# Nanobody designs against cytochrome b562

The target is cytochrome b562 from an unclassified Gilvimarinus, possibly a single domain of it.

Target sequence: MKKLLSVLALSLLAVACSKPDPLHESMESMGDSFKAMRESNDLAQMQSDWDAFKEARSVAAAQTMGPEEQKDFEQGMQRLAKLSKVVDAAFASGDVEAVKASLQKLGKVRKKYHDKLKVD

Starting nanobody, numbered sequentially rather than by an antibody scheme: QVQLVESGGGLVQPGRSLRLSCAASGYTYISLYSAWYRQAPGKQRELVASITSSGTTNYADSVKGRFTISRDNGKNTVYLQMNSLKPEDTAVYYCNVNARSYWGQGTQVTVSS

Here is the predicted structure of the unmutated complex.
């Protein structure tokens, strides 16, 4: 009876922990799309990855964090939004190297706020 | 885990139409980004069409005006309507979500006389 109850309880917790989290999913998608752009030289694929990044940032920006993290989170999302205009202009130029340079700026901001928000 | 299941491929004559479907599971929140890629024999996998959860679309030049990507969030499904098919459209078509993070197994489309 003890072992059966423990297995049932663990199974229920595992199912509950697998539920989607819009903040986690959008942050993961920003990371994945950023990595895909950085590793590519195909502007059409990079544009598609960039569309994915912008959608994920928009979804993330609509989420709420804990009260101590909320200001830094909002500031990070706002700075990414401002830098997205720089990245947009780089794509419009059609120059892969200009896109790569703009992604370096975006990447520094994303890493700064990602690291801040992971602090306990 | 995300699972993607493509369907709707087949053998068709030039000028005909096909509709591909991609059903997603394990992603119970809205798919943020979906795309169709294709790979013809001896060629690299290439983007065909993409759509965001807000409905923004993008198309490869070779398919503009012939193909339409759409989504049904209620069914967690993405579609590719392929009209005026040409032999050059012959390929394995892959569903993709999250900017190339999750892929389906692919469905064969063959356009031949």
């Amino acid at each position: 009876m003890k072992k059966l109850l423990s297995v049932l309880a663990l199974s229920l917790l595992a199912v509950a922990c697998s539920k989607p989290d819009p903040l986690h999913e959008s942050m993961e998608s920003m990371g994945d799309s950023f990595k895909a752009m950085r590793e590519s030289n195909d502007l059409a694929q990079m544009q598609s990855d960039w569309d994915a990044f912008k959608e994920a940032r928009s979804v993330a920006a609509a989420q709420t964090m804990g009260p101590e993290e909320q200001k830094d989170f909002e500031q990070g999302m706002q700075r990414l939004a401002k830098l997205s205009k720089v990245v947009d202009a780089a794509f419009a130029s059609g120059d892969v190297e200009a896109v790569k340079a703009s992604l370096q700026k975006l990447g520094k901001v994303r890493k700064k706020y990602h690291d801040k928000l992971k602090v306990d | 885990q995300v699972q993607l299941v493509e369907s709707g491929g087949g053998l068709v004559q030039p000028g005909r139409s096909l509709r591909l479907s991609c059903a997603a599971s394990g992603y119970t929140y809205i798919s943020l980004y979906s795309a169709w890629y294709r790979q013809a024999p001896g060629k690299q996998r290439e983007l065909v069409a993409s759509i965001t959860s807000s409905g923004t679309t993008n198309y490869a030049d070779s398919v503009k005006g012939r193909f339409t990507i759409s989504r049904d969030n209620g069914k967690n499904t993405v579609y590719l309507q392929m009209n005026s098919l040409k032999p050059e459209d012959t390929a394995v078509y892959y569903c993709n979500v999250n900017a190339r993070s999750y892929w389906g197994q692919g469905t064969q489309v063959t356009v031949s006389s």

All structures and shifts in binding described here are computed predictions, and none has been measured.

## 1. Y27W + R100L

Computed binding goes down with Y27W + R100L, and the starting nanobody remains the template. The model cannot place this design reliably. Binder Tyr27 only grazes the target, but Arg100 forms a salt bridge with target Asp49 and hydrogen bonds to Gln45 and the Ala36 backbone. Leucine cannot replace these, which may explain the loss.

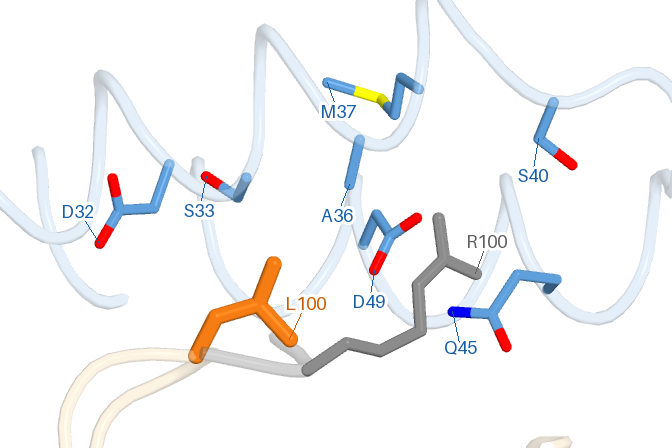
R100L near target Ala36, Gln45 and Asp49, with the old side chain gray, the new one orange and target residues blue. Dashes in these pictures mark polar contacts in a single prediction; the text goes by what most predictions agree on, which may be fewer bonds.

## 2. Y33L + T52G + R100K + S101A

This design is expected to be a weaker binder, and it has no dependable pose. In the template, Tyr33 and Ser101 hydrogen-bond to target Ser48 and Asp32 respectively, while Thr52 rests against target Glu55. Removing these groups while altering Arg100 probably costs too much at once.

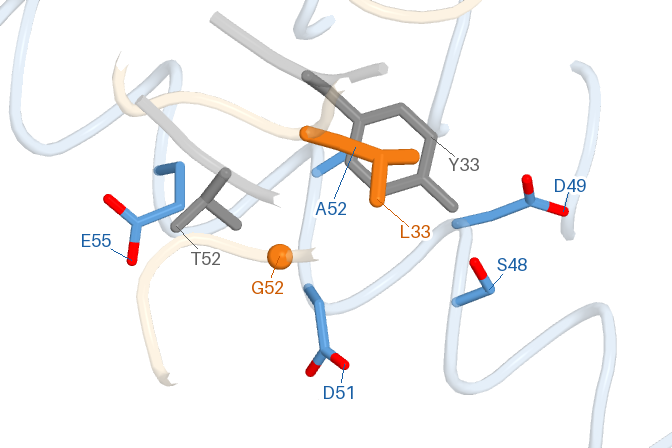
Y33L + T52G beside target Ser48, Ala52 and Glu55.

## 3. T28F + S53R

The calculation strongly favors T28F + S53R, which becomes the template. Binder residue 28 trades a faint contact with target Pro20 for one with Glu25. Arg53 lies against target Glu55, to which serine was hydrogen-bonded, and binder Asn58 gains a hydrogen bond to target Asp51. Positive charge may suit this acidic surface, though these modest differences hardly explain so large a gain.

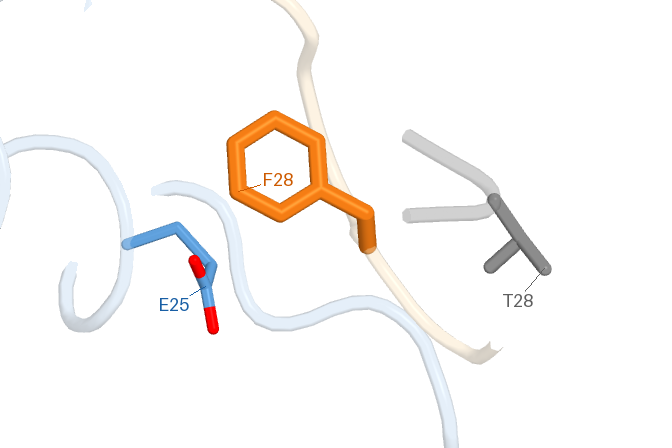
T28F near target Glu25, with the old binder overlaid on the new pose.

## 4. Y29R + R53Y + T56S + A99S

By the model, this combination is far less likely to bind, and no reliable pose emerges. The template's Tyr29, Arg53, Thr56 and Ala99 sit against target Glu25, Glu55, Asp51 and Ser33 respectively. Every change alters an existing contact, so none can be singled out.

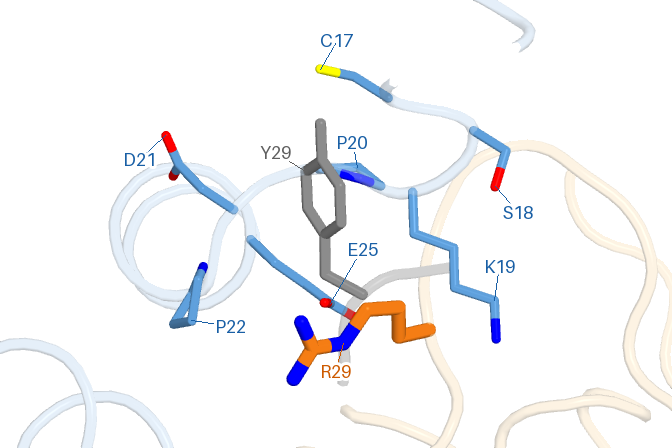
Y29R near target Pro20, Pro22 and Glu25.

## 5. L32R + T56I

Computed binding drops sharply with L32R + T56I, leaving the pose uncertain. The template's Leu32 nestles among target Ser26, Glu55 and Ala56, where a long, charged arginine may not fit. Isoleucine at binder position 56 also removes a hydroxyl beside target Asp51.

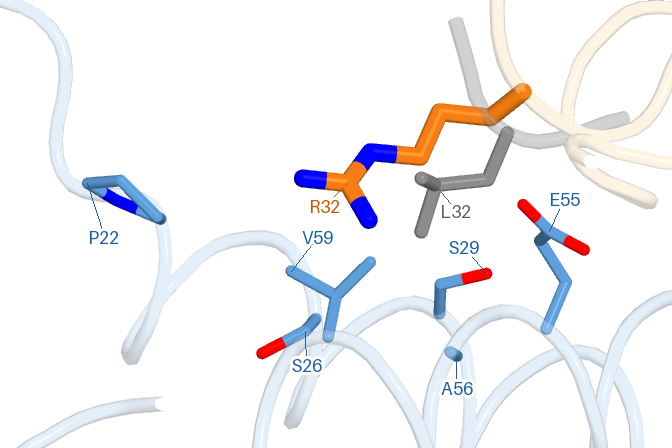
L32R, overlaid on the template's pose, near target Ser26, Glu55 and Ala56.

## 6. L32Y + Y33P + S50D + S101A

These changes are heavily disfavored by the calculation, which finds no convincing complex. They replace binder Tyr33 and Ser50, both hydrogen-bonded to target Ser48, and Ser101, bonded to target Asp32. Tyrosine may also crowd position 32, proline may distort CDR1, and aspartate adds negative charge near an acidic face.

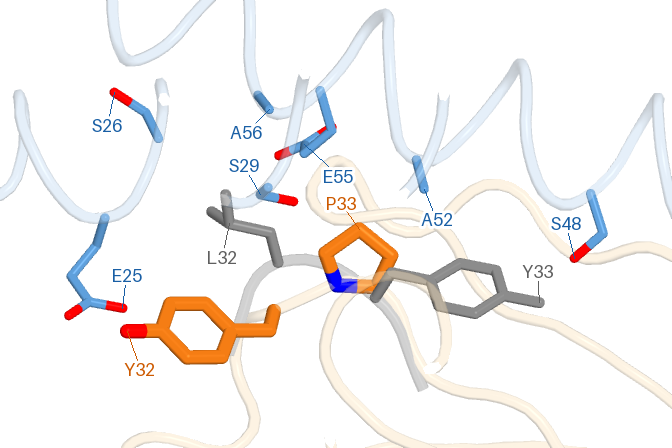
L32Y + Y33P, overlaid on the template's pose, near target Ser26, Ser48 and Ala52.

## 7. Y29G + L32I

Y29G + L32I is expected to be a stronger binder and becomes the template. Ile32 keeps leucine's contacts with target Ser26, Glu55 and Ala56 and also reaches Glu25, Ser29 and Val59, suggesting that its branched shape fits well. Gly29 gives up tyrosine's contact with target Glu25, which now forms a salt bridge with binder Arg53. Binder Tyr27 gains a hydrogen bond to the target's Asp21 backbone, while binder Asn98 loses target Ser29.

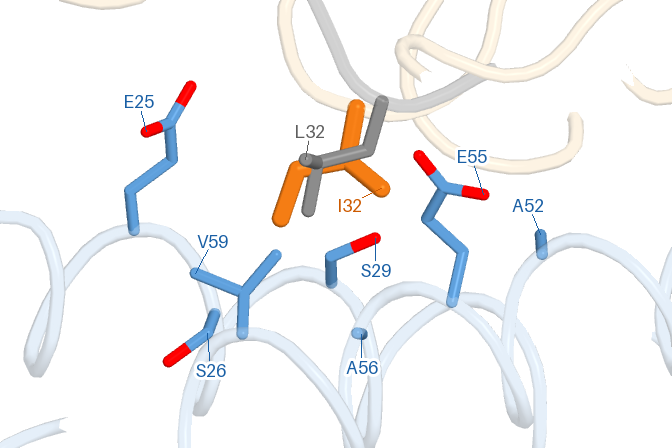
L32I among target Glu25, Ser26, Ser29, Glu55, Ala56 and Val59.

## 8. S31I + Y33L + N58T + R100K

Computed binding goes up, and this design, with a shifted pose, takes over as template. Thr58 retains asparagine's hydrogen bond to target Asp51 and adds packing against Ala44, Gln47 and Ser48. Binder Tyr37 gains a hydrogen bond to target Gln45, and binder Ile30 meets target Pro22.

These gains apparently outweigh the losses. Leu33 stays on target Ala52 but leaves Ser48, and Lys100 lacks arginine's salt bridge to target Asp49. Binder Ile31 makes no lasting contact.

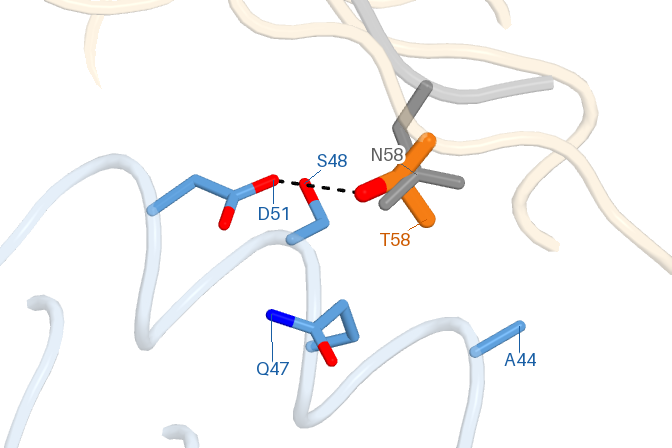
N58T beside target Ala44, Gln47, Ser48 and Asp51.

## 9. G29R + I30V + T52R + R53Y

The model rates this design much less likely to bind. Arg29 forms salt bridges with target Glu25 and Glu28, Arg52 with Glu55, and Tyr53 reaches target Pro22 and Val59. However, the pose shifts, residue 30 loses its backbone hydrogen bond to target Glu25, and binder Tyr37 parts from target Gln45. New salt bridges seem unable to repay the disturbed fit.

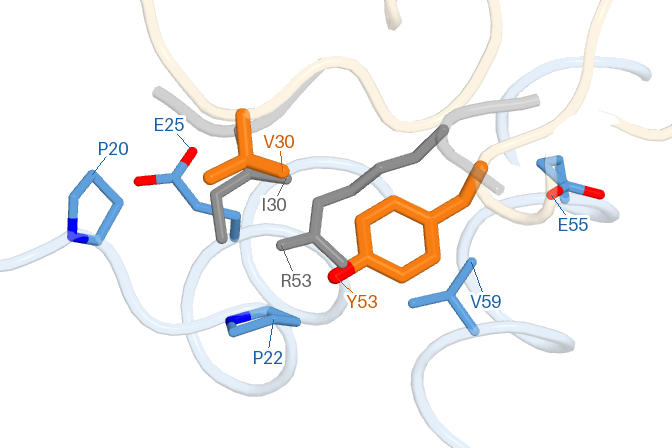
R53Y + I30V near target Pro22, Glu25, Glu55 and Val59, with the old binder overlaid on the new pose.

## 10. F28K + R53Y + T58N + K100R

A much weaker binder is expected from these changes. Lys28 and Tyr53 keep their predecessors' partners, target Pro20 and Glu55, and Arg100 regains target Asp49. Asn58 bonds to the target's Ala44 backbone but loses Asp51 and Ser48, and binder Tyr37 loses its hydrogen bond to target Gln45. Loosening this patch is a plausible cause.

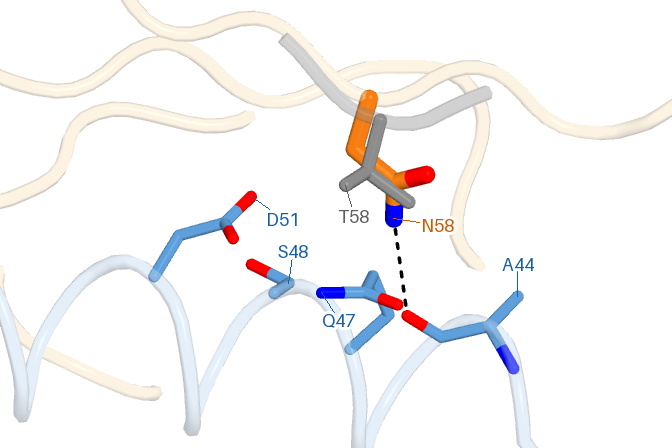
T58N beside target Ala44, Gln47, Ser48 and Asp51.

## 11. F28T + G29R + L33Y + T52R

Computed binding falls steeply, and the nanobody docks differently. Binder residue 33 moves from target Ala52 to Glu25, and residue 52 leaves target Asp51 and Glu55 for salt bridges with Glu25 and Asp32. Arg29 pairs with target Glu55, while Thr28 loses target Pro20. The arginines may be drawing the binder into a poorer arrangement.

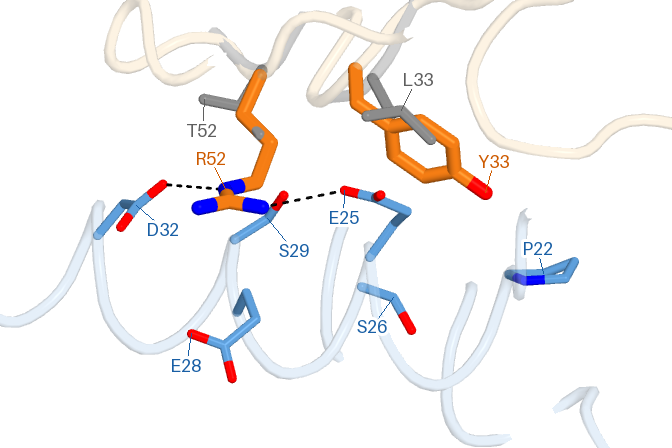
T52R + L33Y near target Glu25, Glu28 and Asp32, with the old binder overlaid on the new pose.

## 12. T57S + Y59R

T57S + Y59R leaves computed binding about the same and is not carried forward. Before and after, these positions only brush target Asp51 and Ala44 respectively, which probably explains the tolerance. Binder Thr58 loses contact with target Ser48 at no evident cost.

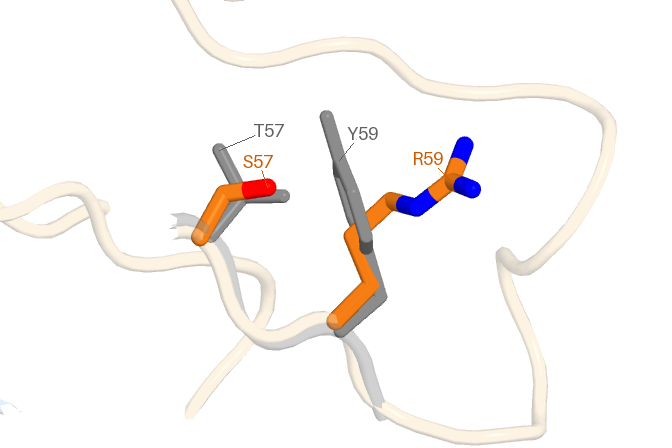
T57S + Y59R, with no target residue close enough to draw.

## 13. F28L + S54R

The calculation strongly disfavors F28L + S54R. The template's Ser54 hydrogen-bonds to target Glu55 through both backbone and side chain. Arg54 instead sits against target Asp32 and Ala36 and pairs with Asp49, in a different pose where Leu28 has no stable contact. A small residue at position 54 may help hold the original orientation.

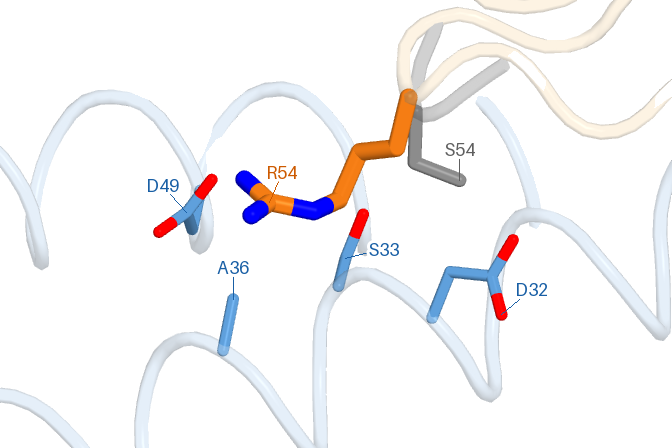
S54R near target Asp32, Ala36 and Asp49, with the old binder overlaid on the new pose.

## 14. S54K + K100R

With S54K + K100R, the nanobody is less likely to bind, by the model. Lys54 touches target Glu55 and hydrogen-bonds to target Ser58, but serine's bonds to Glu55 are gone. Binder residue 100 goes from marginal contact to none that persists, so losing Ser54 is the likelier cause.

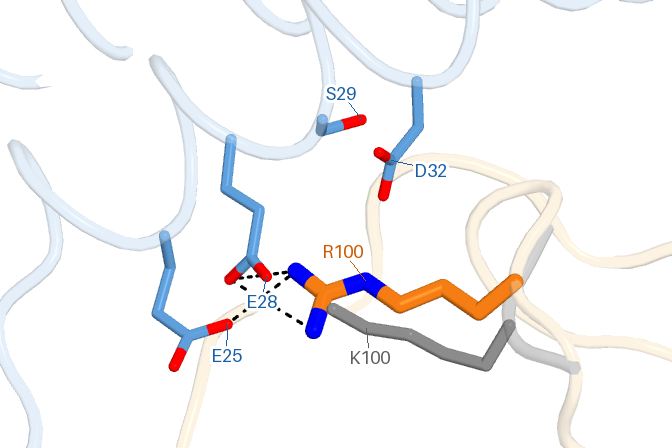
K100R with target Glu25, Glu28, Ser29 and Asp32.

## 15. I32L + R53S + T58N + K100R

Restoring these starting residues sends computed binding far down. Leu32 loses target Ala52, Asn58 keeps only target Gln47, and binder Tyr37 no longer hydrogen-bonds to target Gln45. Ser53 bonds to target Glu55 and Arg100 pairs with target Asp32, but these apparently do not compensate.

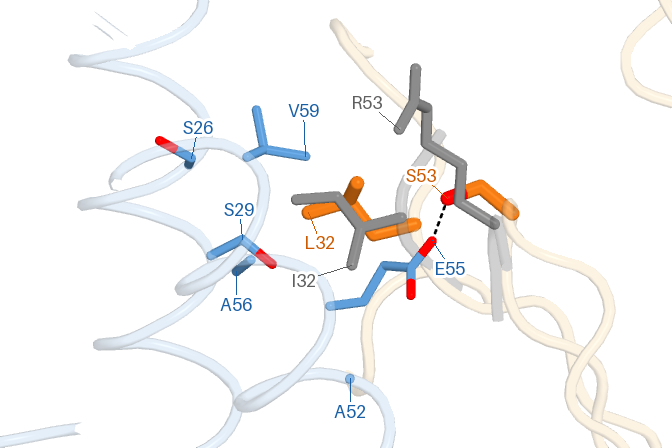
I32L + R53S near target Ala52, Glu55 and Ala56.

## 16. F28I + L33I

F28I + L33I is expected to bind about as well as the template, which stays in place. Ile28 takes over phenylalanine's contact with target Pro20, and Ile33 takes over leucine's with target Ala52. Both sites appear to accept another hydrophobic shape.

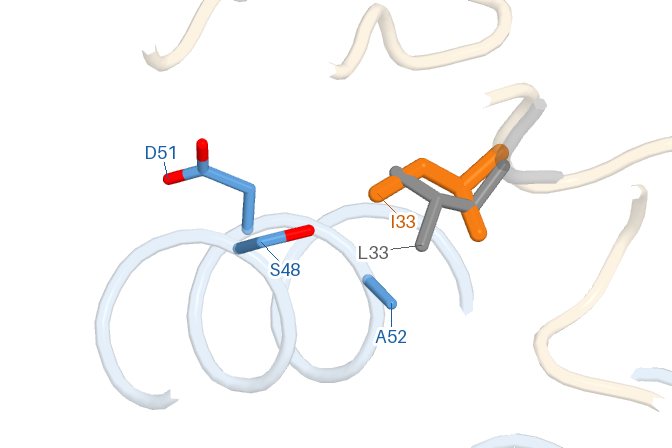
L33I beside target Ser48, Asp51 and Ala52.

## 17. L33I + T57K

This pair is strongly disfavored by the calculation. Ile33 still meets target Ala52, and Lys57, like threonine, only skims target Asp51. Yet the pose shifts, and binder Thr56 loses that aspartate. Since design 16 tolerates L33I, suspicion falls on T57K, though the contacts do not explain the size of the drop.

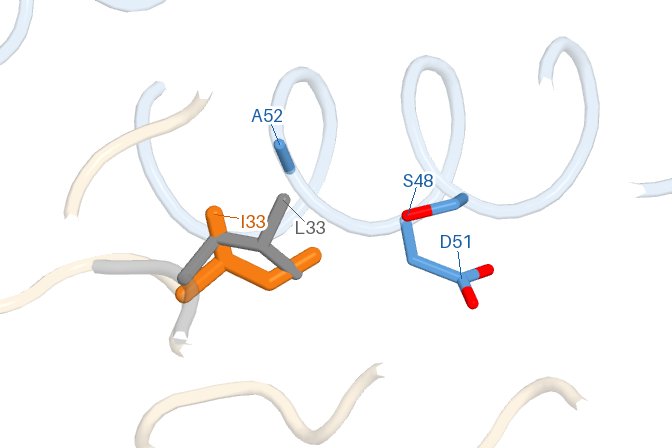
L33I near target Ser48, Asp51 and Ala52.

## What the predictions favor

Design 8 is the best overall, combining T28F + S53R, Y29G + L32I and S31I + Y33L + N58T + R100K. Its interface is confidently modelled, and it is expected to be a much stronger binder than the starting nanobody.

Final sequence: QVQLVESGGGLVQPGRSLRLSCAASGYFGIIILSAWYRQAPGKQRELVASITRSGTTTYADSVKGRFTISRDNGKNTVYLQMNSLKPEDTAVYYCNVNAKSYWGQGTQVTVSS

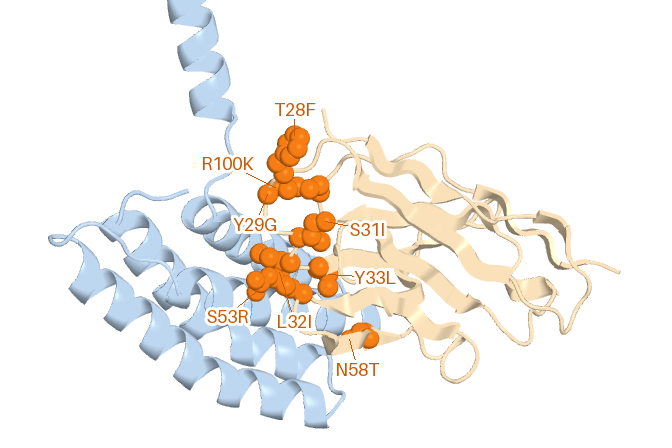
The final complex, with the target pale blue, the binder pale orange and side chains that differ from the start as orange spheres.

In CDR1, the predictions favor hydrophobic side chains: Phe28 and Ile30 on target Pro20 and Pro22, and Ile32 and Leu33 around target Ala52. In CDR2 they favor small hydroxyl-bearing residues along the target's helix. Ser50, Ser54 and Thr58 hydrogen-bond to target Ser48, Glu55 and Asp51 respectively, supported by packing from binder Thr52, Arg53 and Thr56. Framework Tyr37 and Leu47 cover target Gln45.

Designs carrying arginine at binder positions 29, 32 or 52, tyrosine at 53, or a long basic residue at 54 or 57 are all disfavored, although each also carries other changes. Acidic as this target face is, the predictions favor preserving close packing and the hydrogen bonds to its Gln45, Asp51 and Glu55 over adding salt bridges at their expense.